The target is a DUF1491 family protein from Rhodospirillales: MDSVSWDEERIASHVWIMAGIRSSNQRGIPAMLRHRGEAMSGLLLLKIALLDGTARAYTQQRDLDGRLGWMGVPRDEALPEPEIEAYLERTLARDPDLWLVEVEDPQGRNPFAETALG

The starting binder is a nanobody, numbered sequentially along its chain: QVQLQESGGGLVQAGGSLRLSCTVSGRTSPIAPLGWFRQAAGKGREFVAAMIWVIGTTYHTDSVKGRFTISKDSAKNTMYLQMNSLKPEDTAVYYCAHWAPGARRLRPSYVDNWGQGTQVTVSS

Computed backbone of the complex, before any changes:
Amino acid sequence: MDSVSWDEERIASHVWIMAGIRSSNQRGIPAMLRHRGEAMSGLLLLKIALLDGTARAYTQQRDLDGRLGWMGVPRDEALPEPEIEAYLERTLARDPDLWLVEVEDPQGRNPFAETALG
Amino acid sequence: QVQLQESGGGLVQAGGSLRLSCTVSGRTSPIAPLGWFRQAAGKGREFVAAMIWVIGTTYHTDSVKGRFTISKDSAKNTMYLQMNSLKPEDTAVYYCAHWAPGARRLRPSYVDNWGQGTQVTVSS
């Protein structure tokens, strides 16, 4: 395993993804890892099951300053769950380095987004 | 969005100990690292330690490993830096820092919020 220089610490994808999953579960929003992606640099594909037969999905993206953003996929709306699942299956087949996390939340909250402390 | 307030700095003799505190409030993400930088007179800010709050993963620069320990008290929303076996070279202003959510590296350019700083002076 290659070391990083003493003045340059890296945060691997598996670390922050597990932090998000743990935080979600601690807040009472069930979250599970469905597919393990590439440990260092893999990006996250997020499904939010709305528990009414529909779901939303998101892919992450970073802006030029490195700030994390989320883009609704295949469209930015709640869709029938089978349609979301078909999209996720095709997407993972094309890019198995992606991580897939599923949360269950009727409110559609993103557990990786900012929230108030306390 | 996130607010950071340091305390606990002061003057200490070489070989002594101090514990710095950073109270964290406002809004943050579970994937945003929190930690400490320091800045000696005439130098840039350098990384000291960081943690991923929820899962407890910690990072320390080599020069402080074994002497400094980053920790937290979730009930108080407070992060700590326990500094033991202090050396004159540890003299600096210490800053609490919040990195952008999902930051891949612990560089100062990825910090999106800084505390005001607290002075630590280690006399020989």
């Amino acid at each position: 395993m290659d070391s990083v220089s003493w003045d340059e610490e890296r945060i691997a994808s598996h670390v922050w993804i597990m932090a998000g999953i743990r935080s979600s579960n601690q807040r009472g929003i069930p979250a599970m890892l469905r597919h393990r992606g590439e440990a260092m640099s893999g990006l996250l594909l997020l499904k939010i099951a709305l528990l009414d037969g529909t779901a939303r999905a998101y892919t992450q993206q970073r802006d030029l300053d490195g700030r994390l953003g989320w883009m609704g996929v295949p469209r930015d709306e709640a869709l029938p769950e089978p349609e979301i699942e078909a999209y996720l299956e095709r997407t993972l087949a094309r890019d198995p380095d992606l991580w897939l996390v599923e949360v269950e939340d009727p409110q559609g909250r993103n557990p990786f987004a900012e929230t108030a402390l306390g | 969005q996130v607010q950071l307030q340091e305390s606990g700095g002061g003057l200490v003799q070489a070989g002594g100990s101090l514990r710095l505190s950073c109270t964290v409030s406002g809004r943050t993400s579970p994937i945003a690292p929190l930690g400490w930088f320091r800045q000696a007179a005439g130098k840039g800010r350098e990384f000291v330690a960081a943690m991923i709050w929820v899962i407890g993963t910690t990072y320390h620069t080599d020069s402080v490993k074994g002497r400094f320990t980053i920790s937290k008290d979730s009930a108080k929303n407070t992060m700590y830096l326990q500094m033991n076996s202090l050396k004159p070279e540890d003299t600096a202003v210490y800053y609490c820092a919040h990195w952008a959510p999902g930051a891949r590296r612990l560089r100062p350019s990825y910090v999106d919020n800084w505390g005001q700083g607290t002075q630590v002076t280690v006399s020989s």

The target's site spans a loop at Glu9 to Ala12, a helical face from Val15 to Arg27, strand residues around Arg62 and Arg67, and the tail from Pro111 onward. All structures and outcomes here are computational predictions, with no assay behind them. Each variant mutates the parent, the best binder so far.

Problem: What do G26F in CDR1 and Y59E in CDR2 do?

Solution: The pair is predicted to be strongly deleterious, leaving no reliable pose. Gly26 made a backbone hydrogen bond to target Leu117, and Tyr59 lay against target Glu9 and Ile11. Glutamate there may repel Glu9.

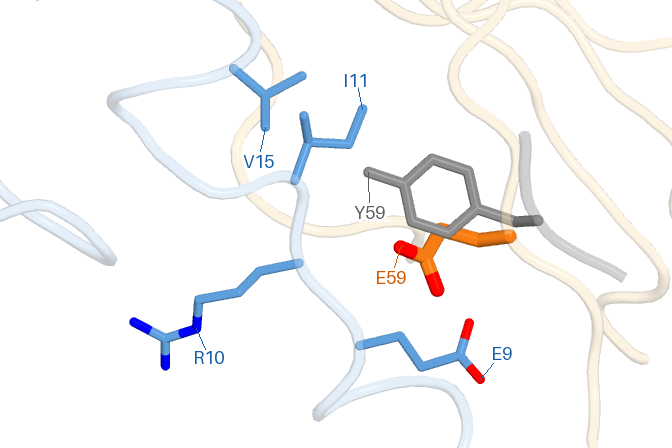
Y59E near target Glu9 and Ile11, with the old side chain gray, the new orange and target residues blue. Here and below, any dashes link polar atoms that lie close in one sampled model; a bond that most other predictions lack is treated as absent in the text.

Problem: How do G26A, P33Y and G102F, in CDR1 and CDR3, fare?

Solution: Predicted binding is far weaker, and placement is uncertain. Pro33 touched target Ile11, while Gly102's backbone bonded to target Arg62. Aromatic rings may crowd these spots.

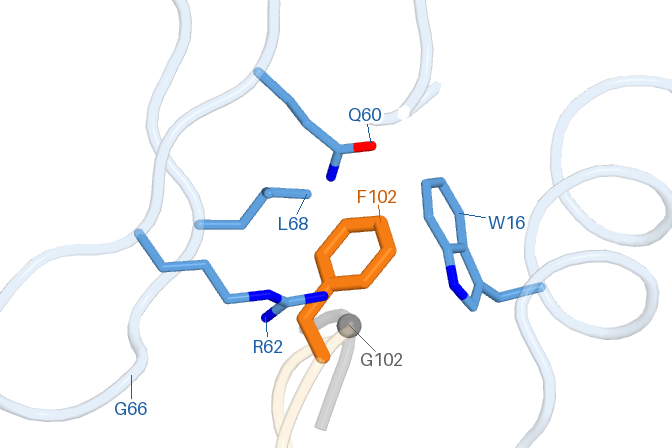
G102F, laid onto the parent's pose, near target Trp16, Arg62 and Leu68.

Problem: What about P33M with CDR3's R105Q?

Solution: This is predicted to be highly deleterious, with no dependable pose. Glutamine removes a positive charge near target Arg10, but losing the rigid proline against target Ile11 may outweigh any relief.

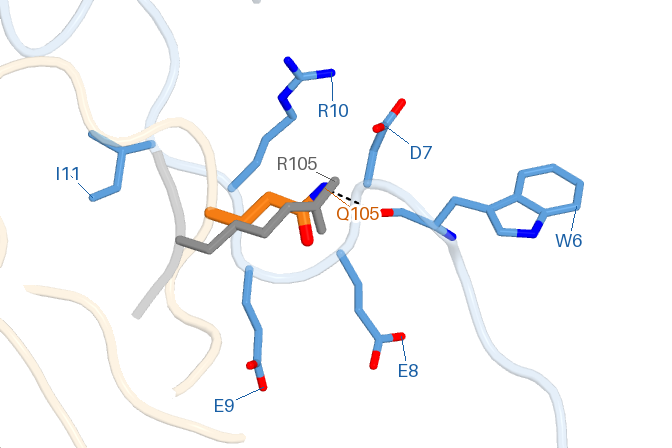
R105Q near target Glu8, Glu9 and Arg10.

Problem: What follows from CDR2's V54F with G102D?

Solution: The variant is predicted to bind more weakly. Asp102 replaces a backbone bond to target Arg62 with a salt bridge and touches target Leu68. Phe54 keeps target Ser23 but trades Arg22 for Leu117. Binder Ser29 and Ile55 lose packing on target Glu114 and Val15 respectively, perhaps offsetting the gains.

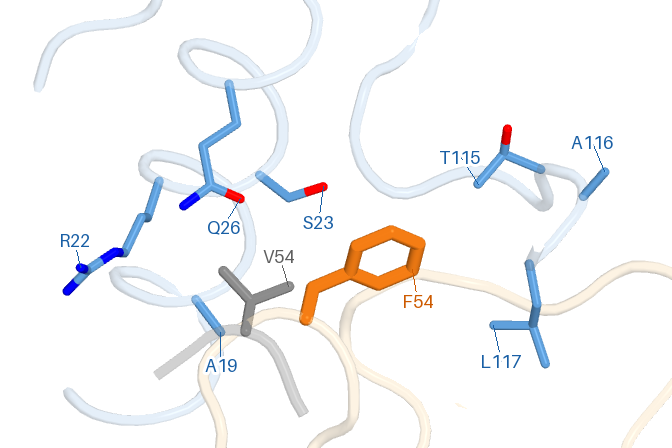
V54F near target Arg22, Ser23 and Leu117.

Problem: How do I31N, I52Y and G102Q, one per CDR, perform?

Solution: They are predicted to be severely deleterious, and no convincing pose emerges. Ile31 nestled against target Trp16 and Phe112, and Ile52 against target Ile11. Polar asparagine seems poorly suited to those aromatic neighbours.

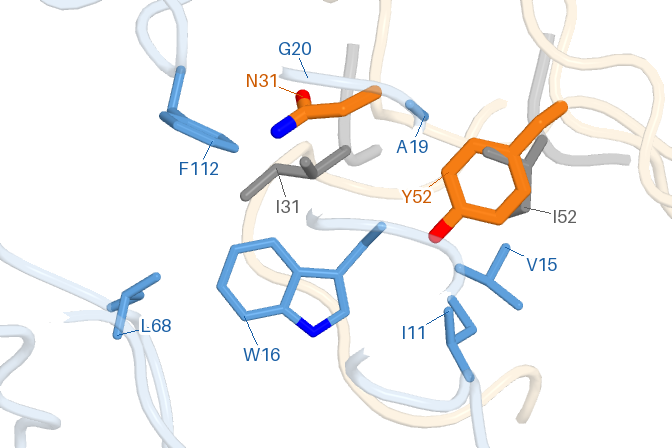
I31N and I52Y near target Ile11, Trp16 and Phe112.

Problem: What if I55S and Y59R in CDR2 join P101V in CDR3?

Solution: Much weaker binding is predicted, without a trustworthy pose. Ile55 covered target Val15, Ala19 and Arg22, which small, polar serine probably cannot do. Tyr59's ring also disappears, whereas Pro101 only grazed the target.

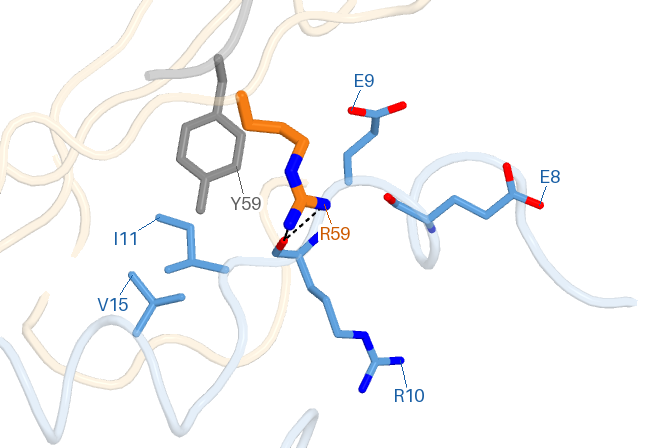
Y59R near target Glu9, Arg10 and Ile11.

Problem: How does the parent respond to I31M, CDR2's T57I and CDR3's R104H?

Solution: The set is predicted to be strongly deleterious, with the pose unresolved. Thr57 only brushed target Val15, and Arg104 bonded to target Ile11 through its backbone. Flexible methionine may fit the target's aromatic patch less well than branched Ile31.

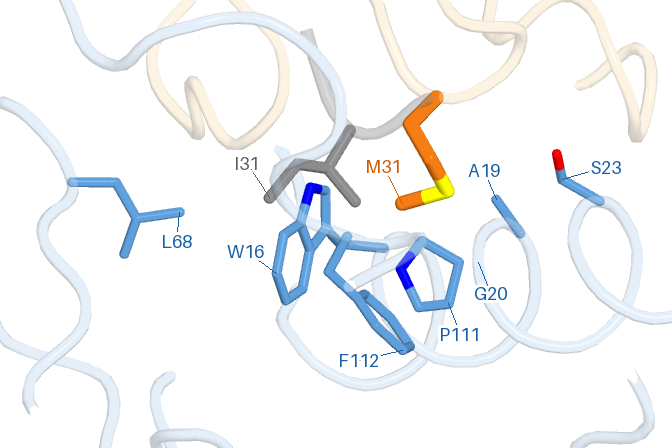
I31M near target Trp16, Ala19 and Phe112.

Problem: What comes of S29L in CDR1 with A103K and R105K in CDR3?

Solution: The variant is predicted to bind more weakly and has no reliable pose. Leucine lacks a hydroxyl for Ser29's hydrogen bond to the target's Phe112 backbone. Lys103 adds positive charge where alanine skimmed target Arg62, while Lys105 retains it.

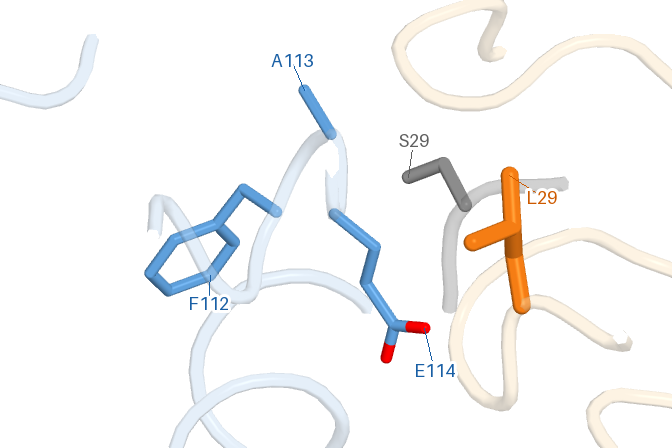
S29L near target Phe112, Ala113 and Glu114.

Problem: And I55V with CDR3's W99L and R104E?

Solution: These are predicted to be beneficial, and the variant becomes the parent. Arg104 sat near the like-charged target Arg10. Glu104 keeps the backbone bond to target Ile11 and adds a salt bridge to target Arg62, plausibly explaining the gain, though it is not tested alone. Val55 retains target Ala19, position 99 makes no steady contact either way, and binder Gly26 loses its bond to target Leu117.

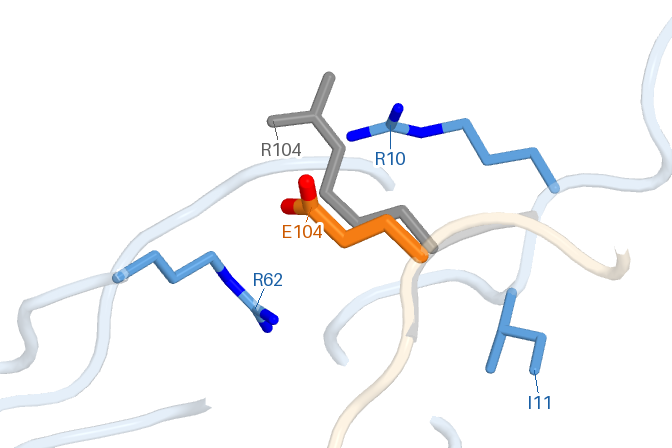
R104E near target Arg10, Ile11 and Arg62.

Problem: What do P33K and CDR3's L106H and D112T do?

Solution: Predicted binding falls sharply, and placement is uncertain. Pro33 and Leu106 both rested on target Ile11, which their polar replacements probably suit poorly. Threonine also forfeits Asp112's salt bridge to target Arg67.

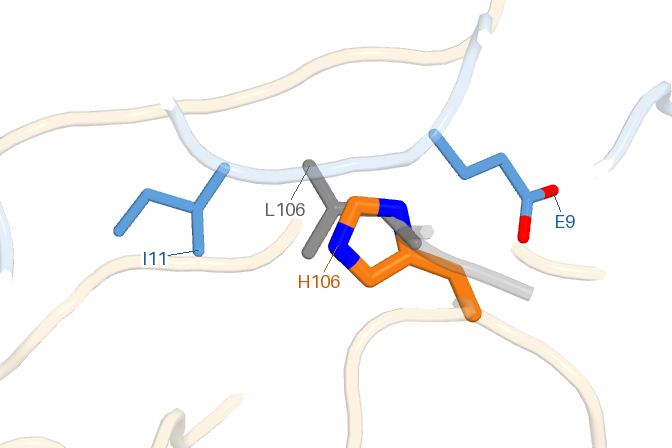
L106H near target Glu9 and Ile11.

Problem: How do A100P, P101V and D112N, all in CDR3, fare?

Solution: They are predicted to be deleterious. Val101 gains packing on target Trp16 and a backbone bond to target Gln60, but Pro100 and Asn112 give up packing and a salt bridge, respectively, with target Arg67. Those losses may dominate, although contacts also change in both directions elsewhere.

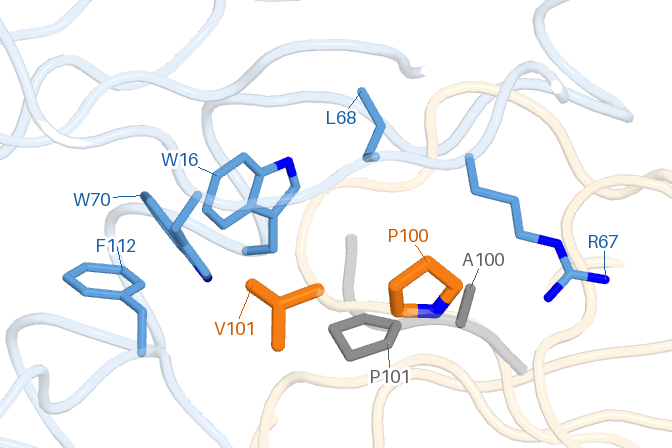
P101V and A100P near target Trp16, Arg67 and Leu68.

Problem: What about I31L, Y59K and E104I?

Solution: The variant is predicted to bind far more weakly, lacking a credible pose. Ile104 cannot form the salt bridge to target Arg62, and Lys59 removes the ring against target Ile11. Leucine's different branching at 31 may also matter.

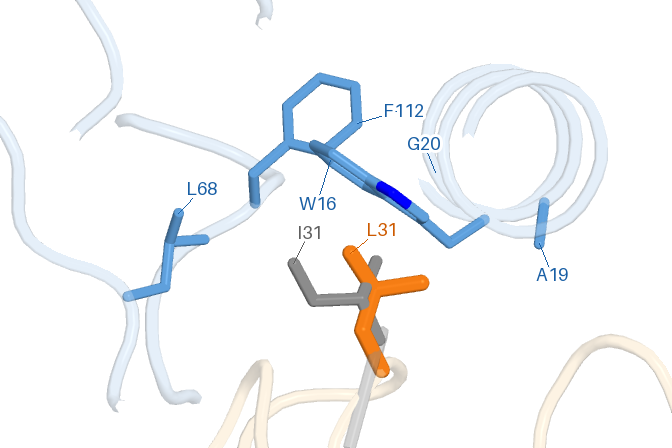
I31L near target Trp16, Ala19 and Phe112.

Problem: What results from I31M, Y59S and G102D?

Solution: A strongly deleterious effect is predicted, again with no dependable pose. The mutations alter the binder's contacts with the target's aromatic patch, Ile11 and Arg62 at once, so the cause cannot be separated.

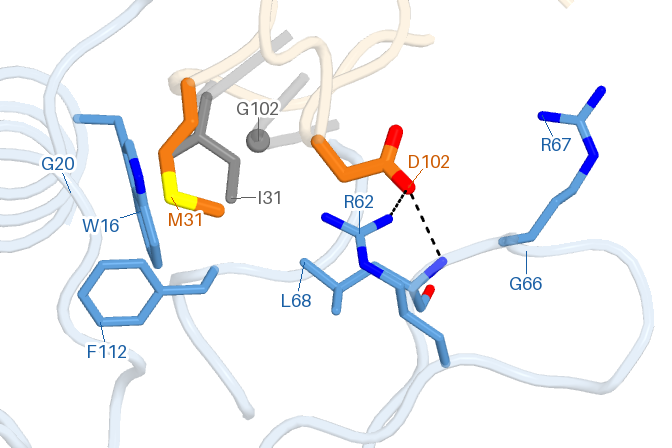
I31M and G102D near target Trp16, Arg62 and Phe112.

Problem: How does CDR1's P30D pair with P101V?

Solution: The variant is predicted to bind more tightly and becomes the parent. Where Pro30 merely touched target Ser23, Asp30 hydrogen-bonds to it, forms a salt bridge with target Arg27 and contacts target Leu117. Val101 engages target Glu114. As the pose shifts, binder Thr28 gains bonds to the target's tail backbone and binder Ile31 leaves target Trp16. Val101 also appeared in weaker variants, so its value may depend on its companions.

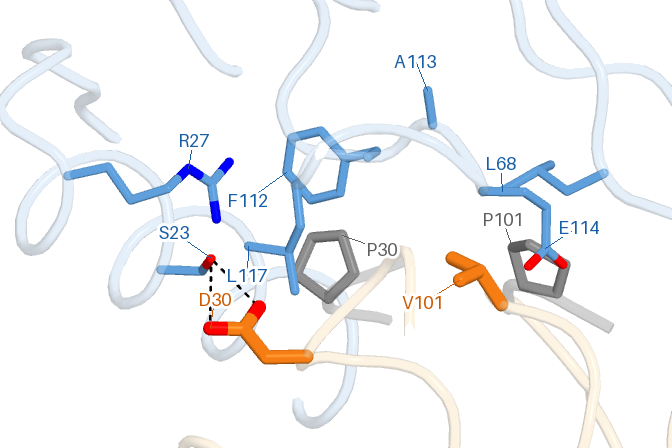
P30D and P101V near target Ser23, Arg27 and Glu114.

Problem: What do S29N and CDR2's G56D and T57V do?

Solution: They are predicted to be beneficial and are carried forward. Ser29 by now only skimmed the target's tail, whereas Asn29's longer amide bonds to the backbone of target Pro111 and Ala113, the likeliest source of the gain. Val57 keeps threonine's contact with target Val15, position 56 remains without steady contact, and binder Val55 loses contact with target Arg22.

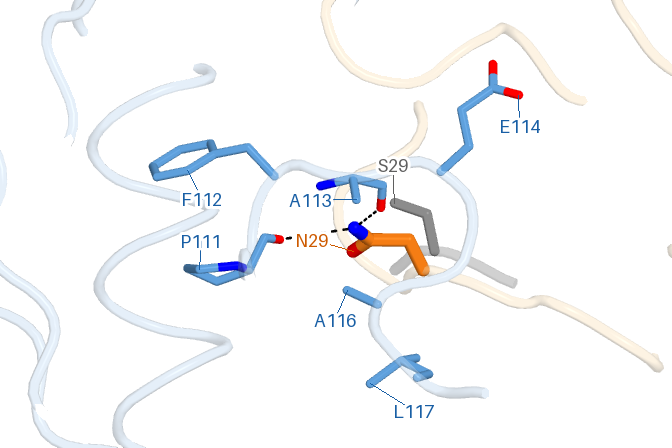
S29N near target Pro111, Ala113 and Glu114.

This variant is the best overall, with a confidently modelled interface and far tighter predicted binding than the start: QVQLQESGGGLVQAGGSLRLSCTVSGRTNDIAPLGWFRQAAGKGREFVAAMIWVVDVTYHTDSVKGRFTISKDSAKNTMYLQMNSLKPEDTAVYYCAHLAVGAERLRPSYVDNWGQGTQVTVSS

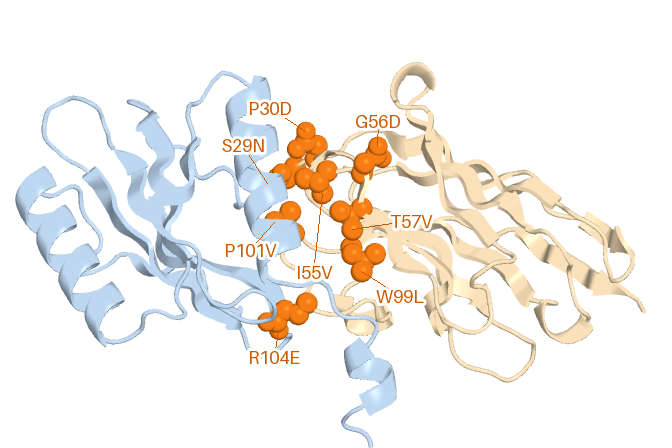
The final complex, with the target pale blue, the binder pale orange and side chains that differ from the start as orange spheres.

The predictions favor acidic binder residues at 30 and 104, facing target Arg27 and Arg62, and polar Thr28 and Asn29 along the backbone of the target's tail. They favor nonpolar contact elsewhere: binder Ile31 on target Ala19, Gly20 and Phe112; valines at 54, 55 and 57 on the helix; and binder Pro33, Tyr59 and Leu106 around target Ile11. Binder Ala100 and the CDR3 backbone hold target Arg67.

The predictions argue against replacing binder Ile31, Pro33, Tyr59 or Gly102, since every variant doing so fares worse, even one whose Asp102 reaches target Arg62. Positive charge at binder position 104 also appears unfavorable. Because mutations always come in groups, each single-position preference remains an inference.